The starting design is a 124-residue nanobody that lies across a helical face of RAM2, the alpha subunit of protein farnesyltransferase/geranylgeranyltransferase type-1 from Saccharomyces cerevisiae.

Target sequence: MEEYDYSDVKPLPIETDLQDELCRIMYTEDYKRLMGLARALISLNELSPRALQLTAEIIDVAPAFYTIWNYRFNIVRHMMSESEDTVLYLNKELDWLDEVTLNNPKNYQIWSYRQSLLKLHPSPSFKRELPILKLMIDDDSKNYHVWSYRKWCCLFFSDFQHELAYASDLIETDIYNNSAWTHRMFYWVNAKDVISKVELADELQFIMDKIQLVPQNISPWTYLRGFQELFHDRLQWDSKVVDFATTFIGDVLSLPIGSPEDLPEIESSYALEFLAYHWGADPCTRDNAVKAYSLLAIKYDPIRKNLWHHKINNLN

Starting design: QVQLVESGGGMVQPGGSLRLSCAASGFIFSIFAMSWVRRAPGKGPEWVSTISGSGGSTSYADSVKGRFTISRDNAKNTLYLQMNSLKPEDTALYYCARDLSEYYDALGTEFDYWGQGTQVTVSS

Folding the sequences together gives this model.
Amino acid sequence: MEEYDYSDVKPLPIETDLQDELCRIMYTEDYKRLMGLARALISLNELSPRALQLTAEIIDVAPAFYTIWNYRFNIVRHMMSESEDTVLYLNKELDWLDEVTLNNPKNYQIWSYRQSLLKLHPSPSFKRELPILKLMIDDDSKNYHVWSYRKWCCLFFSDFQHELAYASDLIETDIYNNSAWTHRMFYWVNAKDVISKVELADELQFIMDKIQLVPQNISPWTYLRGFQELFHDRLQWDSKVVDFATTFIGDVLSLPIGSPEDLPEIESSYALEFLAYHWGADPCTRDNAVKAYSLLAIKYDPIRKNLWHHKINNLN
Amino acid sequence: QVQLVESGGGMVQPGGSLRLSCAASGFIFSIFAMSWVRRAPGKGPEWVSTISGSGGSTSYADSVKGRFTISRDNAKNTLYLQMNSLKPEDTALYYCARDLSEYYDALGTEFDYWGQGTQVTVSS
Repeated sequence: MEEYDYSDVKPLPIETDLQDELCRIMYTEDYKRLMGLARALISLNELSPRALQLTAEIIDVAPAFYTIWNYRFNIVRHMMSESEDTVLYLNKELDWLDEVTLNNPKNYQIWSYRQSLLKLHPSPSFKRELPILKLMIDDDSKNYHVWSYRKWCCLFFSDFQHELAYASDLIETDIYNNSAWTHRMFYWVNAKDVISKVELADELQFIMDKIQLVPQNISPWTYLRGFQELFHDRLQWDSKVVDFATTFIGDVLSLPIGSPEDLPEIESSYALEFLAYHWGADPCTRDNAVKAYSLLAIKYDPIRKNLWHHKINNLN
Repeated sequence: QVQLVESGGGMVQPGGSLRLSCAASGFIFSIFAMSWVRRAPGKGPEWVSTISGSGGSTSYADSVKGRFTISRDNAKNTLYLQMNSLKPEDTALYYCARDLSEYYDALGTEFDYWGQGTQVTVSS
């Protein structure tokens, strides 16, 4: 770690209001010194190695301070333009950022800053991003910011070649991982202009296989509904998905709607919800949708009964 | 700053053994695949071996399979190459390289940092 001399810099104090005074009272002397130096160097527009180091020290103790990230970006942009090897300079910054990411996995400023570095980079590489992305998803497979950054990378690089397999692997590891299901949909929406009939048939089979393993898992049912809505005009799935979903509710629709204790158990309330939605879209099957929503309200999902009553009212 | 420093080279007789080391610093060693690359006198670079970030997956050039073993110690940030049954044609400058390959996908090799190399000489 390099130590720099700031003796020529007069730290600028924070301007006072009541809320800022209370925060200032709680700060250490080291924190007050760092922030005072930062305010001074920002006001001077000093874009130097010591200013770069100061931003790293401040990020270490206050990673949510977005002003310091912007200042660091300005320093990096200036110093890289004077560097003999711009690629090496920016790759060094990405290596530093990997370490900051490990210490601050939930901080969205890190990922926004990383996007800015890639946009500035004369030769950015998706392969360079994959090690840190894999590490962060392995640590928390539902980290929204990391997934958003990976999606941004796919679009920025126009490179989706590994994303279907990656989403598949994560679903095999944890079939309940809704972030992996969402990323699988992101792939189908963005990766191809034309999806073949074979690919669509294979995808339906994948979805049905995962539902069969755990019928009371909301993620693949929501995914199936979304996939059908997005690709309906290219699918001949209606009778197949209706027949499939019906296997999880037995003969409950042939029974009179009575007391909850008179109704049988079913394998999936989400199957019943899917069928209700499907039948509600067609006037010829509307009565089936009304009955399915009624059964959800009475027994199979009564916590959301007001939603089901609302759905019934909207069918008329 | 990323640094890769090779050591352990030297002169050895045919059939002998050497163990090369590469000390890494300035990056998260455990998340990157690492490779050994060699340059024989008058020849271009030749890929020797690659190991995944975790150490769970290894690969070797045909010319060294069964004789060389790549390994890593992620606690010490060190990459190793155990070279057995050395031949005169193994004489080269051996480089440690940070490899951007997907260790779970078969992507092409892409090295973004190199060491200065350590000389291995096999002669009687």

Every structure and binding outcome here is computed, and none is measured. Numbering runs sequentially along each chain rather than by an antibody scheme, and mutations always refer to the binder.

In the binder's CDR1, Ile28 rests against target Asp98, Glu99 and Leu102. Binder Ile31 covers target Pro131, Ile132 and Leu135, and binder Phe32 shares that proline. From CDR3, Arg98 and Glu110 form salt bridges with target Asp95 and Lys127 respectively, although the arginine also lies near like-charged target Arg128. Binder Tyr103 leans on target Lys134, and binder Tyr113 hydrogen-bonds to target Asp95.

## Mutant 1

The mutations are Phe27Leu, Ile28Leu, Ser52Arg and Asp105Glu. Ile28 is well seated, Phe27 only grazes target Glu99, Asp105 grazes target His162, and Ser52 has no lasting contact. Predicted affinity improves on the running best, so all four carry forward.

Leu28 lies against target Asp95, Asp98 and Glu99 and makes a backbone hydrogen bond to Asp95, which binder Tyr113 releases. Binder Val2 picks up target Lys92. The other new side chains touch little or nothing, so a reseated CDR1 is a plausible cause.

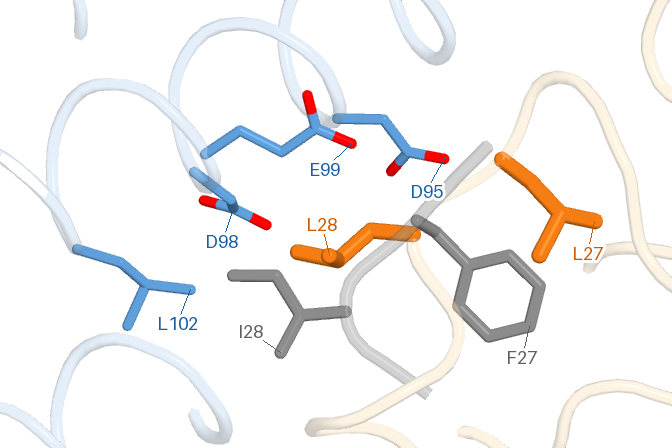
Ile28Leu and Phe27Leu near target Asp95, Asp98, Glu99 and Leu102, with old side chains gray, new ones orange and target residues blue. In every panel, a dashed line is a polar contact in that particular model; the text follows the consensus of the predictions, so the two can differ.

## Mutant 2

Leu28Asn, Ile31Trp, Phe32Met and Arg98Lys change the residues holding target Asp95 and the patch around target Pro131. The modelled binder falls far short of the running best, and the set is dropped.

No reliable pose emerges. Lost nonpolar contact at 28, crowding at 31 or a shorter reach at 98 could each contribute.

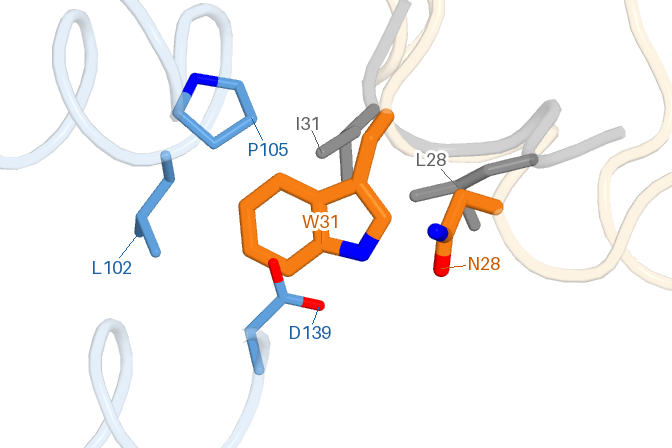
Ile31Trp and Leu28Asn, with the old binder overlaid on the new pose, near target Leu102, Pro105 and Asp139.

## Mutant 3

Leu100Glu, Tyr104Ser and Glu110Lys alter CDR3. Leu100 contacts target Arg128, Tyr104 spans target Lys127, Leu130 and His162, and Glu110 pairs with that lysine. We'd expect binding to be much weaker than the running best's, so none is kept.

The binder cannot be placed with confidence. Serine gives up a broad ring, and Lys110 would face another positive charge, both likely costs.

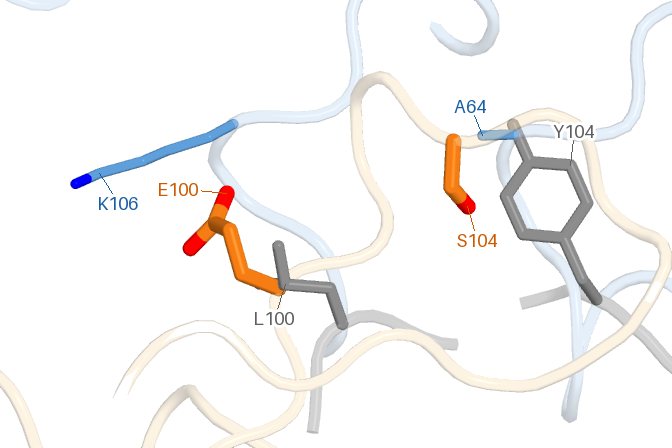
Tyr104Ser and Leu100Glu, with the old binder overlaid on the new pose, near target Ala64 and Lys106.

## Mutant 4

Two reversions, Leu27Phe and Glu105Asp, join Ser30Lys, Ser54Glu and Ser59Tyr. Of the old residues, only Leu27 reaches the target, brushing its Asp95. The affinity prediction is an improvement, and this becomes the running best.

Phe27 now settles against target Asp95, while Lys30, Glu54 and Asp105 skim target Leu102, Leu135 and His162 respectively. Binder Leu28 trades target Asp95 for Leu102, and binder Val2 lets go. Several small additions at the rim may together explain the gain.

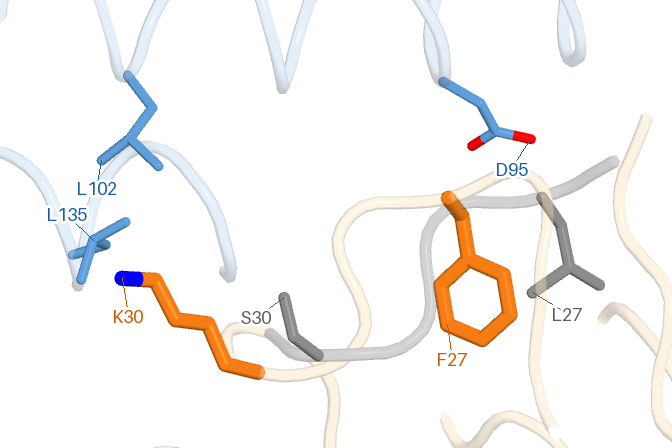
Leu27Phe and Ser30Lys beside target Asp95, Leu102 and Leu135.

## Mutant 5

Phe27Asn, Leu28Val and Tyr103Gln replace a ring on target Asp95, a leucine on target Asp98, Glu99 and Leu102, and a ring on target Leu130. The binder is predicted to perform like the running best, which stays.

Asn27 and Gln103 hydrogen-bond to target Glu99 and Asp169 respectively. Val28 no longer reaches target Leu102, but binder Ile31 does. New contacts appear to balance the lost packing.

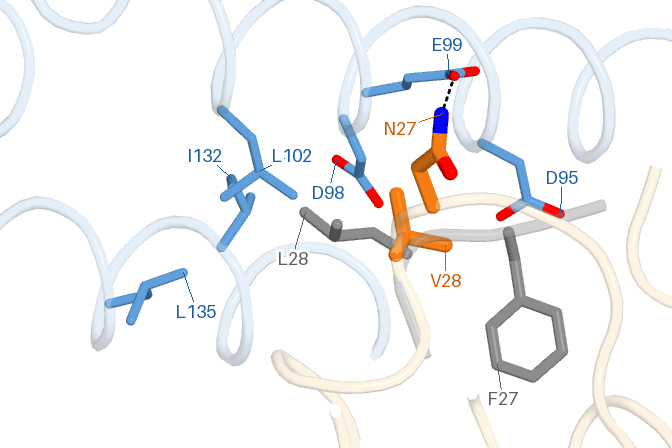
Leu28Val and Phe27Asn beside target Asp95, Asp98, Glu99 and Leu102.

## Mutant 6

This mutant combines Leu28Arg, Ile31Tyr, Leu100Trp and Tyr113Leu. Leu28 and Ile31 cover the patches around target Leu102 and Pro131, Leu100 meets target Arg128, and Tyr113 skims the helix bearing target Asp95. Expected binding is far weaker than the running best's, and the set is discarded.

The pose is uncertain. Three aliphatic residues grow at once, so crowding is a reasonable guess.

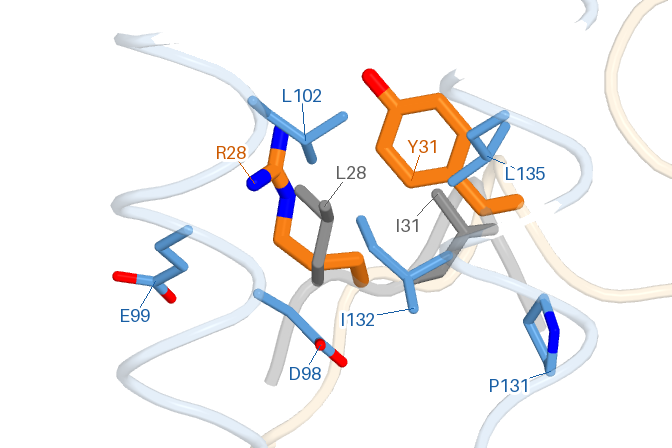
Ile31Tyr and Leu28Arg with target Asp98, Glu99, Leu102, Pro131, Ile132 and Leu135.

## Mutant 7

Phe32Trp comes with Tyr59Ser, Glu102Met and Tyr103Pro. Phe32 sits on target Arg128 and Pro131, Tyr103 rests on target Leu130, Glu102 brushes that leucine, and Tyr59 is free of the target. Computed affinity rises above the running best's, and all four are adopted.

Trp32 offers the same partners a larger ring. Met102 lies along target Lys127, Leu130 and His162, Pro103 makes little contact, and binder Tyr104 gains a hydrogen bond to target Asp169. The wider ring or a proline-stiffened loop may help, but their effects cannot be separated.

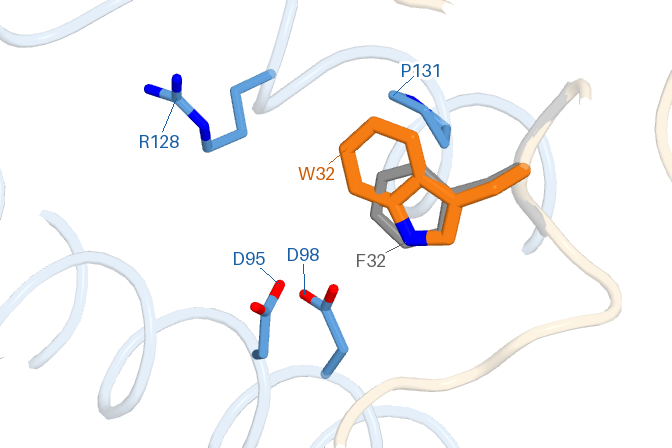
Phe32Trp beside target Asp95, Asp98, Arg128 and Pro131.

## Mutant 8

Ile31Leu changes the residue on target Pro131, Ile132 and Leu135. Tyr104Ile replaces a ring that contacts target His162 and Ala165 and bonds to Asp169. In the prediction, the binder underperforms the running best, so neither is kept.

Leu31 retains its patch and adds target Asp98, whereas Ile104 holds only target His162. Binder Met102 and Leu28 also lose some packing. Losing tyrosine's reach and hydroxyl seems the likelier cause, though it is not tested alone.

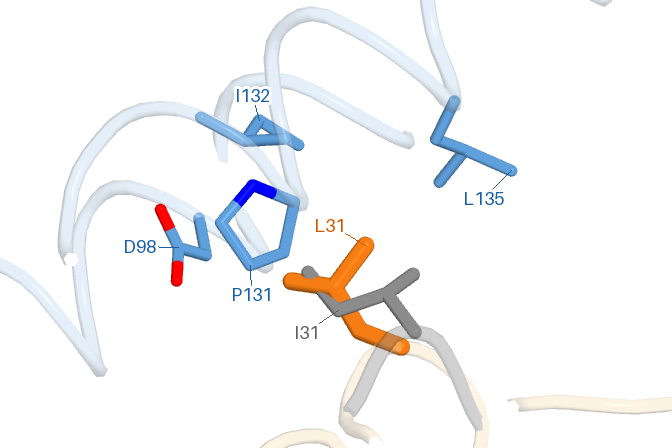
Ile31Leu against target Asp98, Pro131, Ile132 and Leu135.

## Mutant 9

Ser101Thr changes a residue without a stable target partner, and Met102Thr shortens the one along target Lys127, Leu130 and His162. We'd expect stronger binding than the running best's, and both carry forward.

Thr102 only skims those residues, and Thr101 stays clear. However, binder Asp105 gains a salt bridge to target Lys127, and binder Lys30 settles on target Leu102. Binder Tyr113's intermittent bond to target Asp95 drops out. The branched threonines may favor a better-fitting loop shape.

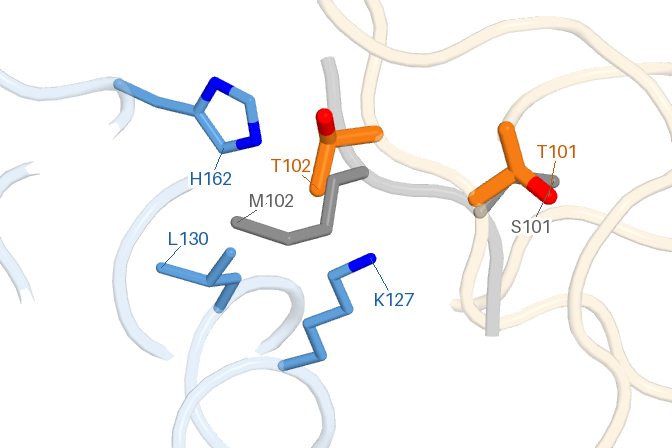
Met102Thr and Ser101Thr near target Lys127, Leu130 and His162.

## Mutant 10

The mutations are Leu28Tyr, Arg98Leu, Tyr104Val and Asp112Tyr. Leu28 and Tyr104 pack around target Leu102 and His162 respectively, while Arg98 and Asp112 pair with target Asp95 and Arg128. Predicted affinity declines steeply from the running best, which stands.

There is no dependable pose to inspect. Removing two salt bridges along with the ring at 104 probably strips away too much.

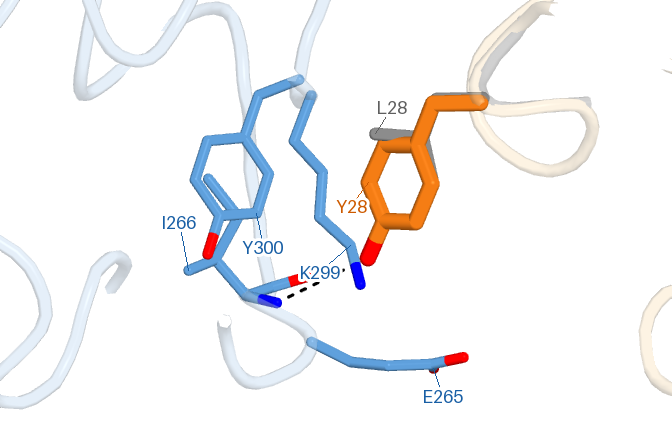
Leu28Tyr, with the old binder overlaid on the new pose, near target Glu265, Ile266, Lys299 and Tyr300.

## Mutant 11

Gly53Ser, Thr102Asn and Ala106Glu fall at the periphery, where only Thr102 grazes target Lys127, Leu130 and His162. The modelled binder roughly matches the running best and is not adopted.

Asn102 sits closer on target Leu130 and His162, and binder Gln1 and Glu54 bond to target Lys92 and Lys134 respectively. Binder Asp105 and Asp112 lose their salt bridges, so the exchanges seem to cancel.

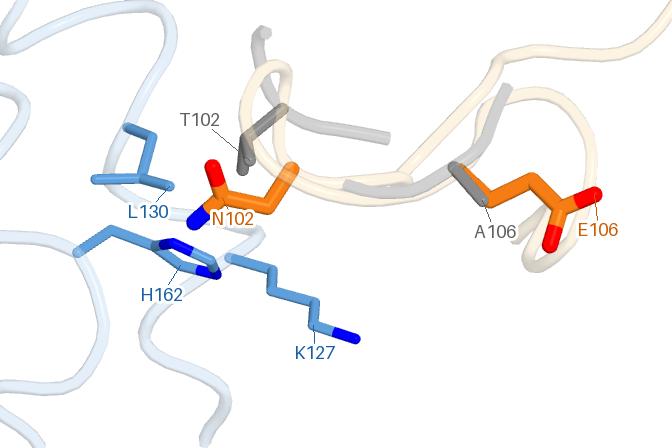
Thr102Asn and Ala106Glu near target Lys127, Leu130 and His162.

## Mutant 12

Ser35Ala, Gly53Ser, Gly56Ser and Ser59Tyr all replace residues with no persistent target contact. Binding is expected to be slightly stronger than the running best's, and the set is kept.

None of the new residues engages the target either, although binder Tyr113 regains its hydrogen bond to target Asp95. Contacts at the mutated sites do not explain this small gain.

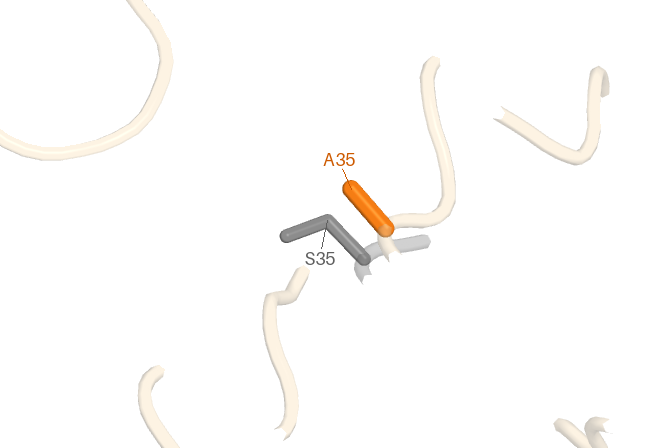
Ser35Ala, with no target residue close enough to draw.

## Mutant 13

Trp32Asp alone replaces the ring on target Arg128 and Pro131 with a short acid. Computed affinity drops far below the running best's, so tryptophan stays.

Asp32 scarcely reaches target Pro131 and forms no salt bridge with target Arg128, which gains a hydrogen bond from binder Tyr113. This site apparently needs broad packing more than a complementary charge.

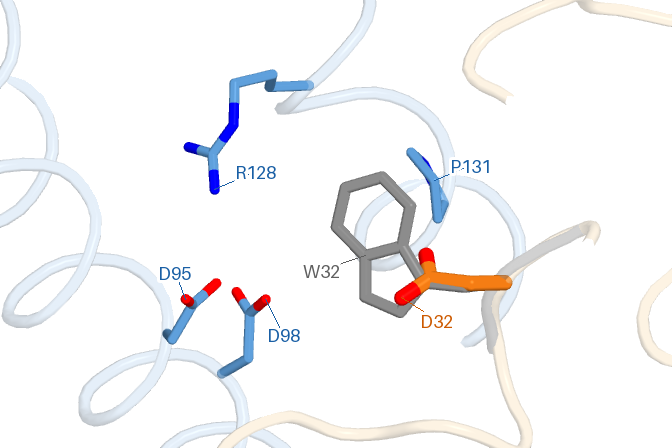
Trp32Asp beside target Asp95, Asp98, Arg128 and Pro131.

## Mutant 14

Gly26Asn, Thr102Tyr and Asp105Gln come together. Gly26 brushes target Asp95, Thr102 brushes target Leu130 and His162, and Asp105 makes a salt bridge to target Lys127 and a hydrogen bond to His162. The binder is predicted to underperform the running best and is set aside.

Asn26 changes little, Tyr102 packs more fully, and Gln105 hydrogen-bonds to both former partners without the charge pairing. Binder Tyr104 loses packing on target Ala165 and Asp169, and binder Tyr113 loses its bond to target Asp95. The missing charge and loosened tyrosines may outweigh the contacts gained.

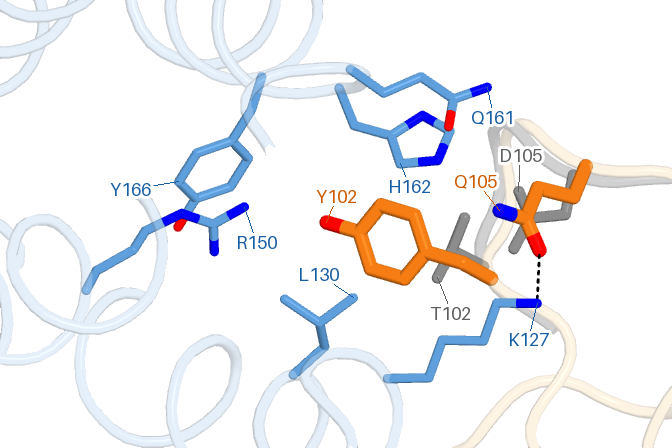
Asp105Gln and Thr102Tyr near target Lys127, Leu130, His162 and Tyr166.

## The resulting design

Mutant 12 is the overall best, with a confidently modelled interface and far better predicted binding than the start. It carries Ile28Leu, Ser30Lys, Phe32Trp, Ser35Ala, Ser52Arg, Gly53Ser, Ser54Glu, Gly56Ser, Ser59Tyr, Ser101Thr, Glu102Thr and Tyr103Pro.

Final sequence: QVQLVESGGGMVQPGGSLRLSCAASGFLFKIWAMAWVRRAPGKGPEWVSTIRSEGSSTYYADSVKGRFTISRDNAKNTLYLQMNSLKPEDTALYYCARDLTTPYDALGTEFDYWGQGTQVTVSS

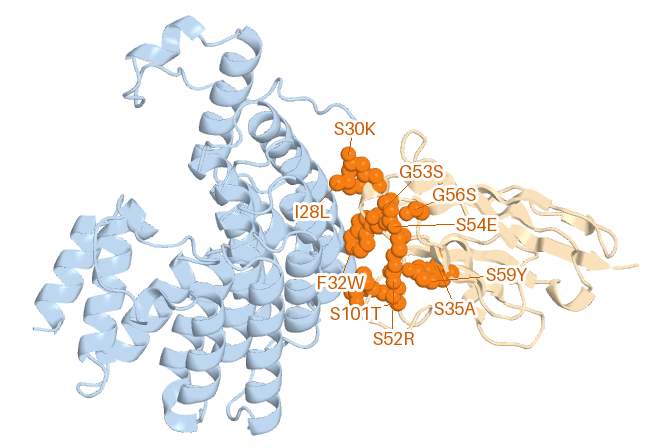
The final complex, with the target pale blue, the binder pale orange and side chains that differ from the start as orange spheres.

In CDR1, the predictions favor medium aliphatic residues at 28 and 31, over target Leu102 and the Pro131, Ile132 and Leu135 patch. They also favor a large aromatic at 32, against target Arg128 and Pro131; this is the only position tested alone.

In CDR3, they favor Tyr104 reaching from target His162 to Asp169, Arg98 and Tyr113 at target Asp95, and acids at 105 and 110 beside target Lys127. Threonines at 101 and 102 do well with little contact, and CDR2 tolerates varied changes.

The predictions argue against a short acid at binder position 32. On the weaker evidence of combined mutations, they also disfavor bulky residues at 28 and 31, smaller ones at 104, and neutralizing or reversing the CDR3 charges that form salt bridges.